Changing a nanobody against a YCII-related domain-containing protein

The starting design is a 116-residue nanobody that sits against a helical surface of its target, a YCII-related domain-containing protein, using both its CDR loops and its framework. Every structure and binding effect described here is computed, and none has been measured.

Target sequence: MRFLCLIYTSVDVDGRLTQSEMNHLIGEHFVYDEDLRQDGTLIVSDALELRNKSIVIRPHGDTFSVTDGPFVETKEHLAGFYLIEAPDLESATDIAKHIPSARYGAIEIRPVRILTLRGDLAEER

Starting nanobody: EVQLQASGGGLVQAGGSLRLSCAASRSISSFLYSGWYRQAPGKQRELVASITGNGITYYPDSVKGRFAISRDNAENTVYLQMNSLKPEDTAVYYCNTLDNPRKSFWGQGTQVTVSS

Co-folded model of the target and the binder:
Amino acid sequence: MRFLCLIYTSVDVDGRLTQSEMNHLIGEHFVYDEDLRQDGTLIVSDALELRNKSIVIRPHGDTFSVTDGPFVETKEHLAGFYLIEAPDLESATDIAKHIPSARYGAIEIRPVRILTLRGDLAEER
Amino acid sequence: EVQLQASGGGLVQAGGSLRLSCAASRSISSFLYSGWYRQAPGKQRELVASITGNGITYYPDSVKGRFAISRDNAENTVYLQMNSLKPEDTAVYYCNTLDNPRKSFWGQGTQVTVSS
């Protein structure tokens, strides 16, 4: 099963890390990511730019409006993600707890939905 | 391919010292990051020291002031000096080195046992 781990951080926490602490955190992420790749758990992970570099597109009549981000204003901001392979949510949770950034913020873990083309009633899976 | 050999573990009394060595099979001068980790039975593996390629070190509060990581590029070795050892430092210690963002290597563990 695939799970998306969304890494959130806050301005208060980000502002407290020195450059040395940030370099150390990045190093820990690189080590953990490679461990996950070698056992086939990591599909992809990356760090995201700050939300002031994002763009939001919305339908507006026959066209689209384009505005600066973020889509949703929150106290905590999306800072990165992991897409992982795990047998269940419990296993995915254990993997996410070891993401180095977990000690400085929050991680939302969401199962990836399998989409199928079905003409009639959906079956329970 | 890089092989890492961790050594220097053993039995020591509380308050004692040990020096762990992590010898690499090739030059370490290009490594981005090296670290010492430990894992006690029933616990998660944790970082206890790290050093960047340009010599910047980091320690968690649990060992800060007691442990020191260093590099010797001529000997292709990363060291962990452990002083003022406590029973809670008892664990298997592992070294890791990061060649690039997508390539790291683990050494075999070396047992450290601190008796009270």
């Amino acid at each position: 099963m695939r799970f998306l781990c969304l890494i959130y951080t806050s301005v208060d926490v980000d502002g407290r890390l020195t450059q040395s602490e940030m370099n150390h955190l990045i190093g820990e992420h690189f080590v953990y990511d490679e461990d996950l790749r070698q056992d086939g758990t990591l599909i992809v992970s990356d760090a995201l730019e700050l939300r002031n570099k994002s763009i939001v597109i919305r339908p507006h009549g026959d066209t689209f409006s384009v505005t600066d981000g973020p889509f949703v204003e929150t106290k905590e901001h999306l800072a990165g993600f992991y897409l992982i392979e795990a047998p269940d949510l419990e296993s995915a949770t254990d993997i996410a707890k070891h993401i180095p950034s977990a000690r400085y913020g929050a991680i939302e873990i969401r199962p990836v939905r399998i989409l199928t083309l079905r003409g009639d009633l959906a079956e329970e899976r | 391919e890089v092989q890492l050999q961790a050594s220097g573990g053993g039995l020591v009394q509380a308050g004692g010292s040990l020096r762990l060595s992590c010898a690499a099979s090739r030059s370490i001068s290009s490594f981005l990051y090296s670290g010492w980790y430990r894992q006690a039975p029933g616990k998660q593996r944790e970082l206890v020291a790290s050093i960047t390629g340009n010599g910047i070190t980091y320690y968690p509060d649990s060992v800060k002031g007691r442990f020191a990581i260093s590099r010797d590029n001529a000997e292709n070795t990363v060291y962990l000096q452990m002083n003022s050892l406590k029973p809670e430092d008892t664990a298997v210690y592992y070294c890791n080195t990061l060649d690039n963002p997508r390539k790291s290597f683990w050494g075999q563990g070396t047992q450290v046992t601190v008796s009270s």

Residues are numbered sequentially along each chain, without an antibody numbering scheme. The binder's CDR1 lies on the target's His24, Gly27 and Val31, CDR2 meets His24, and CDR3 covers Phe30, Val31 and Arg37. In the binder's framework, Gln44 hydrogen-bonds to the target's His98, Leu47 rests on Glu28, Arg45 forms a salt bridge with Asp35, and Trp106 lies against Val31 and hydrogen-bonds to Asp35.

Every change is made in the binder, and each variant is built from and compared with the incumbent, the best design so far.

Problem. Tyr33 in CDR1 lies against the target's His24, Gly27 and Val31. I'm tempted to drop Tyr33His from the panel. Would that mean missing a better predicted binder?

Solution. No, drop it; predicted binding declines sharply. The variant has no reliable placement on the target. Histidine is smaller and more polar than tyrosine, and may be a poor match for the nonpolar surface around Gly27.

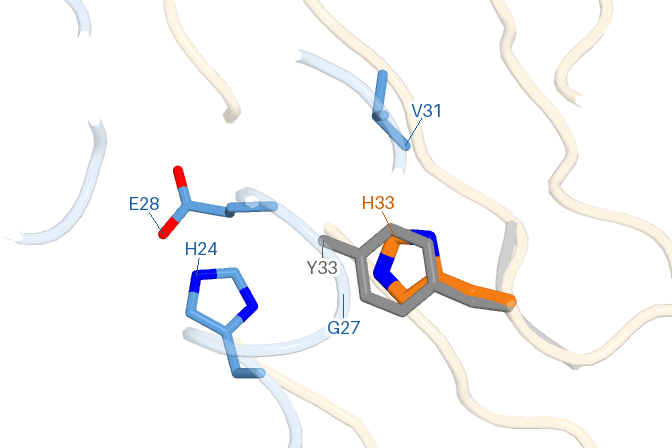
Tyr33His overlaid on the earlier pose, with the old side chain gray, the new one orange, and the target's His24, Gly27, Glu28 and Val31 blue. Throughout, dashed lines are the polar contacts of just the one model drawn; the text counts only contacts that most of the models share.

Problem. In CDR3, Pro101 rests on the target's Phe30, while Ser104 only grazes Val31, Glu34, Asp35 and Gln38. Does a variant with Pro101Phe and Ser104Arg gain or lose predicted affinity?

Solution. It loses a great deal of predicted affinity, and its position on the target becomes uncertain. Two larger side chains may crowd the interface, or the loop may need proline's rigidity. This pair cannot separate those possibilities.

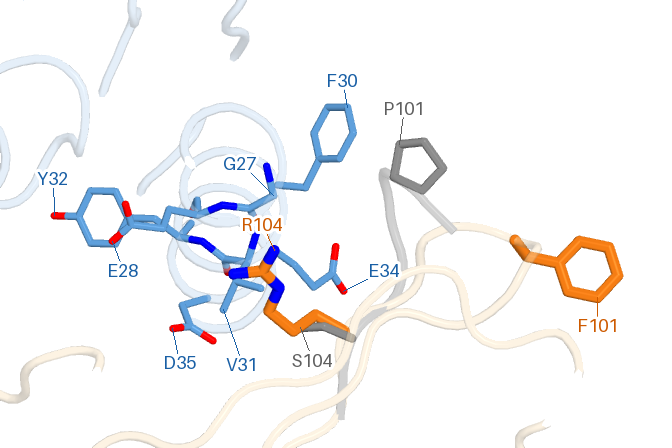
Pro101Phe and Ser104Arg overlaid on the earlier pose, near target residues including Phe30, Val31, Glu34 and Asp35.

Problem. Pro101Glu puts an acid in place of the proline that touches the target's Phe30. Would you keep this variant or drop it?

Solution. Drop it; predicted binding suffers. Glu101 makes no lasting contact with the target. The binder's Arg102 now leans on Phe30, and the backbone of its Thr57 hydrogen-bonds to the target's Ser20, but these do not compensate. A compact nonpolar ring probably suits Phe30 better than a flexible, charged chain.

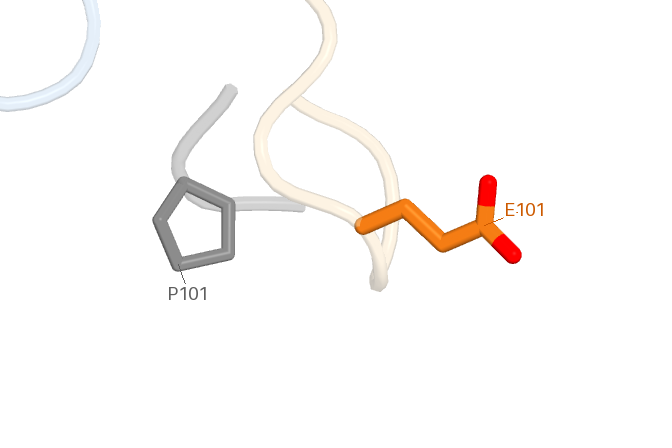
Pro101Glu with the old binder overlaid on the new pose, and no target residue near enough to be drawn.

Problem. Tyr58 in CDR2 sits against the target's His24. What is your verdict on Tyr58Pro: a help, a hindrance, or neither?

Solution. A severe hindrance to predicted binding, leaving no dependable model of the complex. Proline removes the aromatic surface that meets His24, and it may also distort the strand by restricting the backbone.

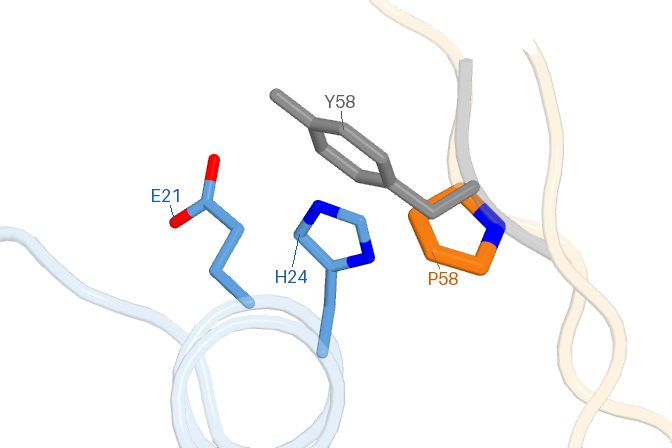
Tyr58Pro overlaid on the earlier pose, beside the target's Glu21 and His24.

Problem. Ser104 lies at the edge of contact with the target's Val31, Glu34, Asp35 and Gln38. If Ser104Asp were adopted, would it be worth keeping?

Solution. No, computed binding declines steeply, and the variant finds no convincing position. Repulsion from Glu34 and Asp35 is plausible. However, the earlier variant with arginine here also fares badly, albeit with a second change, so reversing the charge is no proven remedy.

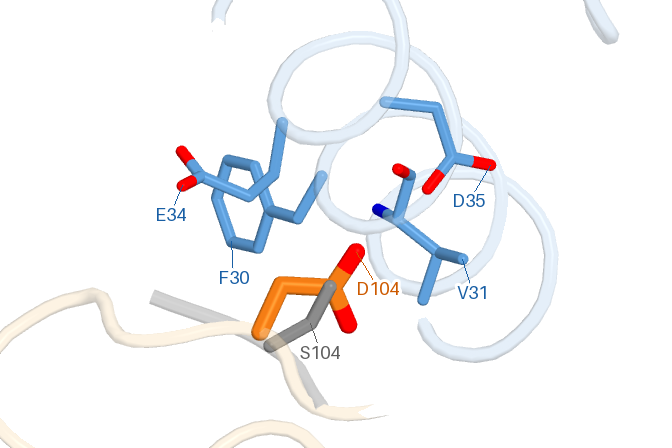
Ser104Asp overlaid on the earlier pose, near the target's Phe30, Val31, Glu34 and Asp35.

Problem. Thr57 in CDR2 brushes the target's Ser20, and Arg102 in CDR3 presses against the like-charged Arg37. What happens to affinity when Thr57Ile and Arg102Ser are introduced?

Solution. Predicted affinity falls. Ile57 makes a backbone hydrogen bond to Ser20, while Ser102 only skims Glu34 and Arg37. Removing the close pairing of positive charges is evidently not enough. The cost could lie in the short side chain at 102 or the greasier one at 57.

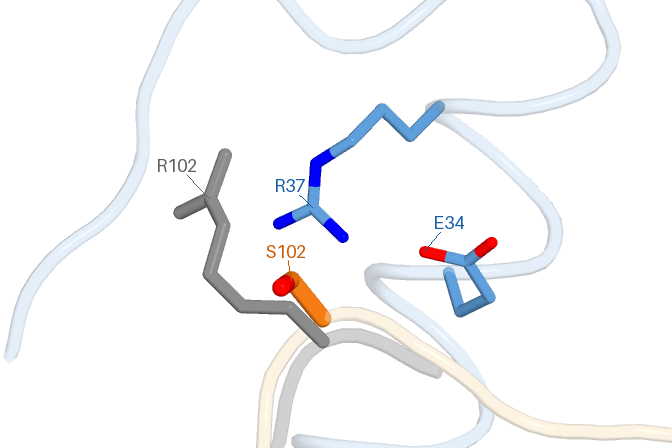
Arg102Ser beside the target's Glu34 and Arg37.

Problem. Asn96 in CDR3 touches the target's Val31. Would leaving Asn96Ser off the panel mean missing a better binder?

Solution. No, drop it; predicted binding is far weaker, and the model cannot place the variant with confidence. Serine may be too short to reach Val31, or the asparagine's amide may help organize the base of the loop.

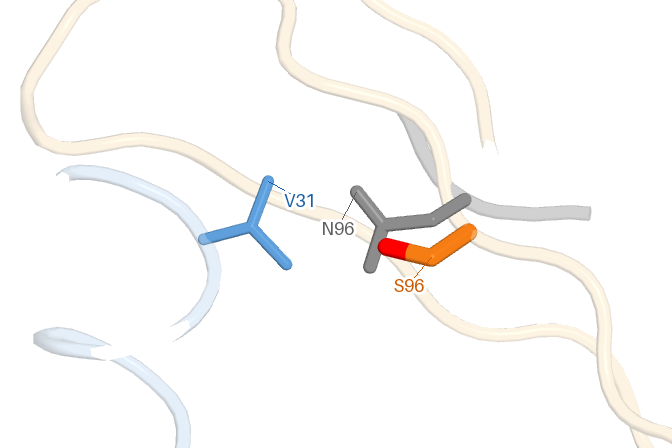
Asn96Ser next to the target's Val31.

Problem. Tyr33 covers the target's His24, Gly27 and Val31, and Arg102 crowds its Arg37. Explain whether Tyr33Met with Arg102Lys gains or loses affinity compared with the incumbent.

Solution. It gains predicted affinity and becomes the incumbent, carrying both changes forward. Met33 settles on Gly27, and Lys102 only grazes Glu34 and Arg37. Glycine has no side chain, so it leaves a shallow surface that a flexible, nonpolar methionine may fit better than the polar histidine tried earlier. Lysine may ease the repulsion from Arg37 while keeping a positive charge near Glu34. Neither change is tested alone, so neither can claim the gain.

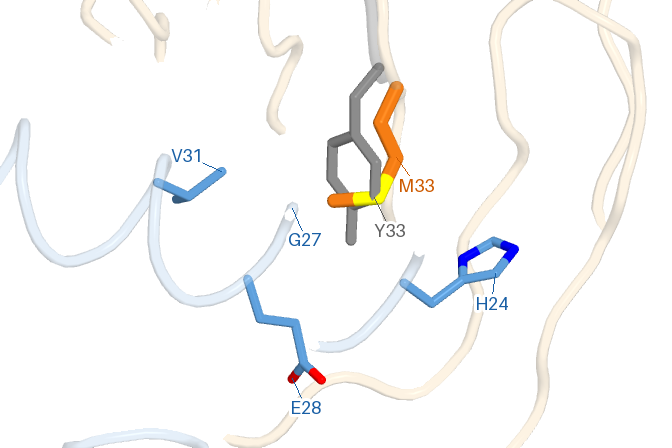
Tyr33Met facing the target's His24, Gly27, Glu28 and Val31.

Problem. In the new incumbent, Tyr58 contacts the target's Glu21 as well as His24. Would you keep a Tyr58Thr variant or drop it?

Solution. Drop it; predicted binding suffers badly, and no trustworthy arrangement emerges. Threonine is normally comfortable in a strand, so backbone strain from proline is unlikely to be the whole story at this position. Both replacements lose the large aromatic side chain, which is probably what matters.

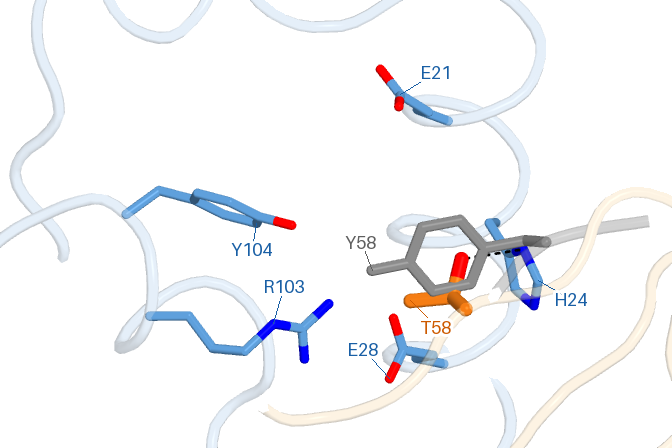
Tyr58Thr with the target's Glu21, His24, Glu28, Arg103 and Tyr104.

Problem. Thr52 in CDR2 rests on the target's His24. Could you give me your verdict on Thr52Leu?

Solution. A help to predicted binding, so this variant becomes the incumbent. Leu52 keeps the His24 contact and reaches the target's Asn23, while the binder's Ile56 now sits against Ser20. The longer nonpolar side chain probably covers more of the helix. Even polar residues such as histidine and asparagine offer flat faces for this kind of packing.

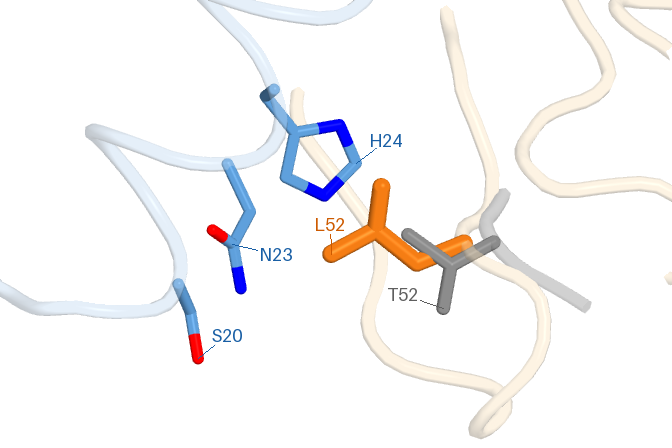
Thr52Leu beside the target's Ser20, Asn23 and His24.

Problem. Ser50 in CDR2 hydrogen-bonds to the target's His24. If Ser50Tyr were adopted, would it be worth keeping for binding purposes?

Solution. No, predicted binding declines with it. The binder shifts to a different pose, in which Tyr50 lies on the target's Gly27 and Val31 and the bond to His24 is gone. The ring probably cannot fit where serine sits.

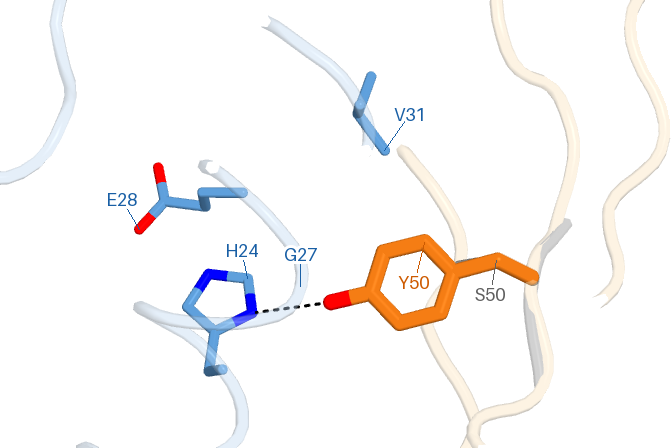
Ser50Tyr with the old binder overlaid on the new pose, near the target's His24, Gly27, Glu28 and Val31.

Problem. Ile56 in CDR2 leans on the target's Ser20, and its backbone hydrogen-bonds to His24. What happens to affinity with Ile56Tyr?

Solution. Predicted affinity holds roughly steady, and the incumbent stays. Tyr56 makes the same contacts as isoleucine. The backbone bond needs no particular side chain, and the extra bulk seems to add nothing useful.

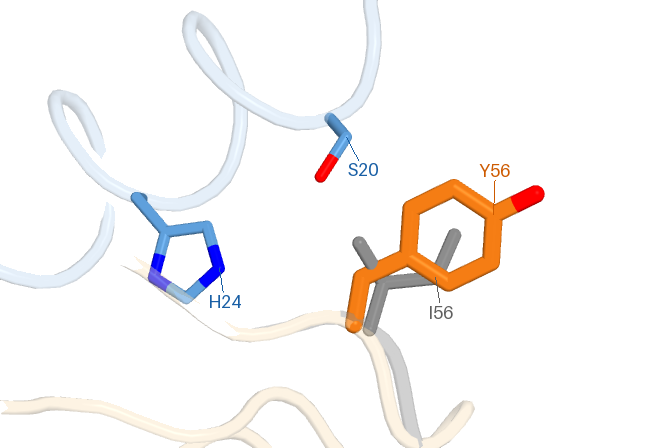
Ile56Tyr beside the target's Ser20 and His24.

Problem. Leu98 in CDR3 nestles among the target's Gly27, Phe30 and Val31. I'm tempted to drop Leu98Tyr. Would I be missing a better binder?

Solution. No, drop it; computed binding is much worse, with no well-defined placement. Leucine appears to fit this nonpolar patch closely, and a longer, rigid ring tipped with a hydroxyl probably overfills it.

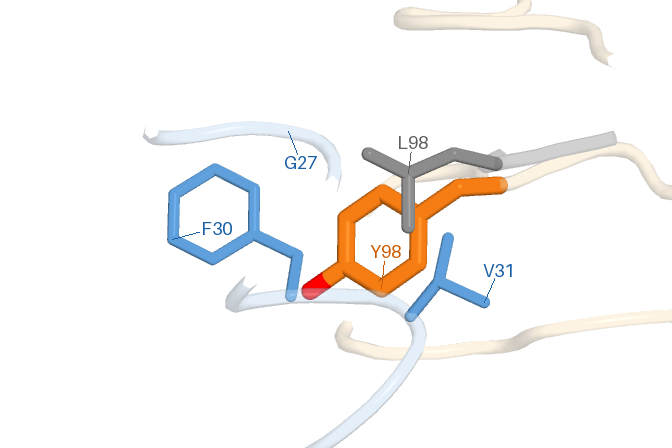
Leu98Tyr facing the target's Gly27, Phe30 and Val31.

Problem. Ser50 hydrogen-bonds to the target's His24, which the neighbouring Ile51 hardly reaches. Does Ser50Asp with Ile51Phe gain or lose affinity?

Solution. It loses heavily in predicted affinity. Asp50 still bonds to His24, and Phe51 has no persistent target contact. Elsewhere, the binder's Arg45 regains its salt bridge with the target's Asp35, while Trp106 stops packing against that residue. These contacts do not explain so large a loss. Burying a charge at 50 or disturbing the nanobody's core at 51 could each contribute.

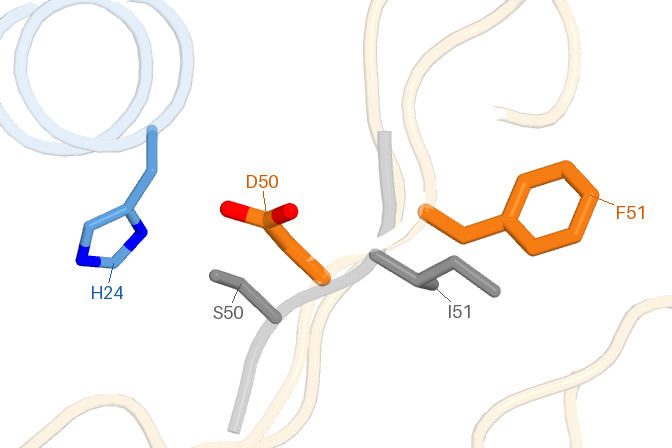
Ser50Asp and Ile51Phe near the target's His24.

Problem. Ile56 touches the target's Ser20 with its side chain and bonds to His24 through its backbone. Would you keep Ile56Ser or drop it?

Solution. Keep it; predicted binding improves, and this variant is the new incumbent. Ser56 retains the backbone bond and adds side-chain hydrogen bonds to Ser20 and His24. A hydroxyl close to the backbone seems well placed for these polar partners, whereas isoleucine has none and tyrosine holds its own much farther out.

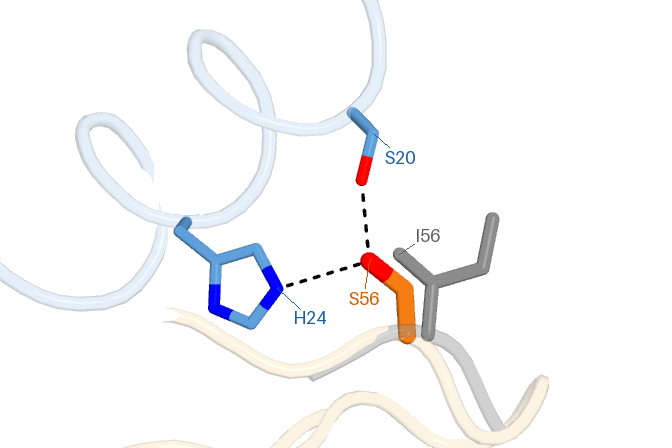
Ile56Ser beside the target's Ser20 and His24.

Problem. Leu98 contacts the target's Gly27, Phe30 and Val31, while Ser104 brushes Val31 and Glu34. Are Leu98Val and Ser104Gly together a help, a hindrance, or neither?

Solution. A hindrance to predicted binding. Val98 keeps Phe30 and Val31 but no longer reaches Gly27. Gly104 skims the target's Glu34 and Gln38, and the binder's Lys102 moves against Arg37. Valine may underfill the space that tyrosine seems to overfill, though a floppier loop from glycine could also be responsible.

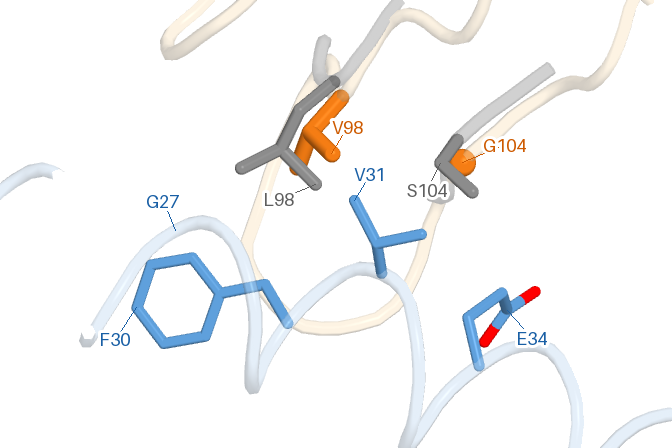
Leu98Val and Ser104Gly near the target's Gly27, Phe30, Val31 and Glu34.

Problem. Ser50 still supplies a hydrogen bond to the target's His24. Would Ser50Pro be worth adopting?

Solution. No, predicted binding declines drastically, and the variant cannot be positioned reliably. Proline has no hydroxyl for His24 and may disrupt the strand. Taken with the tyrosine and aspartate variants, this suggests that the position suits a small, neutral hydrogen-bonding residue.

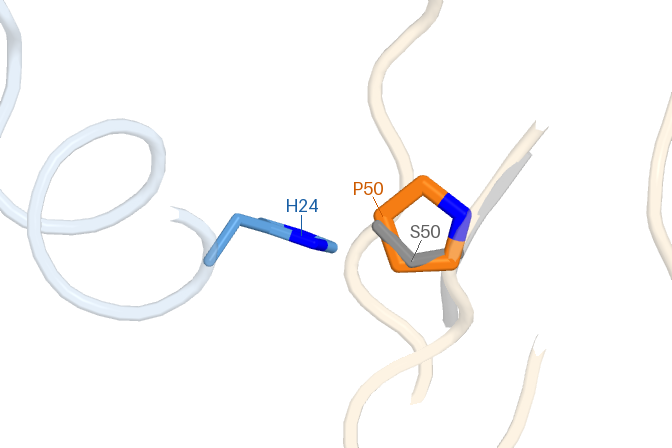
Ser50Pro overlaid on the earlier pose, beside the target's His24.

The best design overall carries Tyr33Met, Thr52Leu, Ile56Ser and Arg102Lys. It is predicted to bind far better than the starting design, and its interface is modelled with confidence.

Final nanobody: EVQLQASGGGLVQAGGSLRLSCAASRSISSFLMSGWYRQAPGKQRELVASILGNGSTYYPDSVKGRFAISRDNAENTVYLQMNSLKPEDTAVYYCNTLDNPKKSFWGQGTQVTVSS

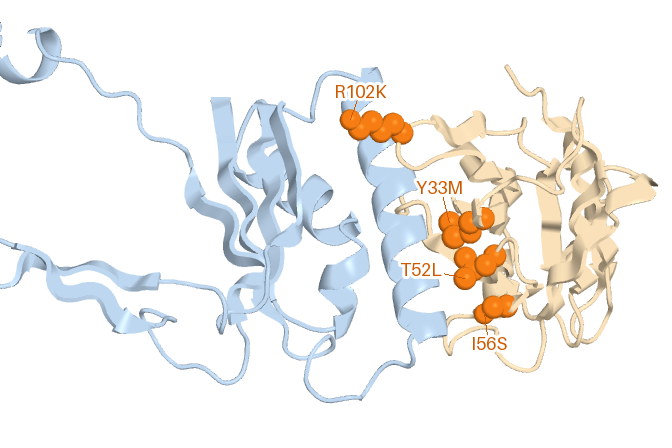
The whole final complex, with the target pale blue, the binder pale orange, and the side chains that differ from the start as orange spheres.

Around the target's His24, the predictions favor a mix of packing and hydrogen bonds from CDR2: small hydroxyl side chains at binder positions 50 and 56, leucine at 52 reaching to Asn23, and an aromatic tyrosine at 58. Over the target's Gly27, Phe30 and Val31, they favor closely fitting nonpolar residues, namely the binder's Leu98, Pro101 and Met33, with Asn96 retained alongside. Met33 is supported only in combination with Lys102. The binder's framework residues Gln44, Leu47 and Trp106 complete the interface against the target's His98, Glu28 and Asp35 respectively, though no variant tests them.

The predictions argue against histidine at binder position 33, bulk or proline at 50, losing the ring at 58, shortening 96, a large aromatic at 98, and acids at 101 or 104. They also favor leaving Ser104 alone, since every variant that alters it fares worse despite its slight contact with the target.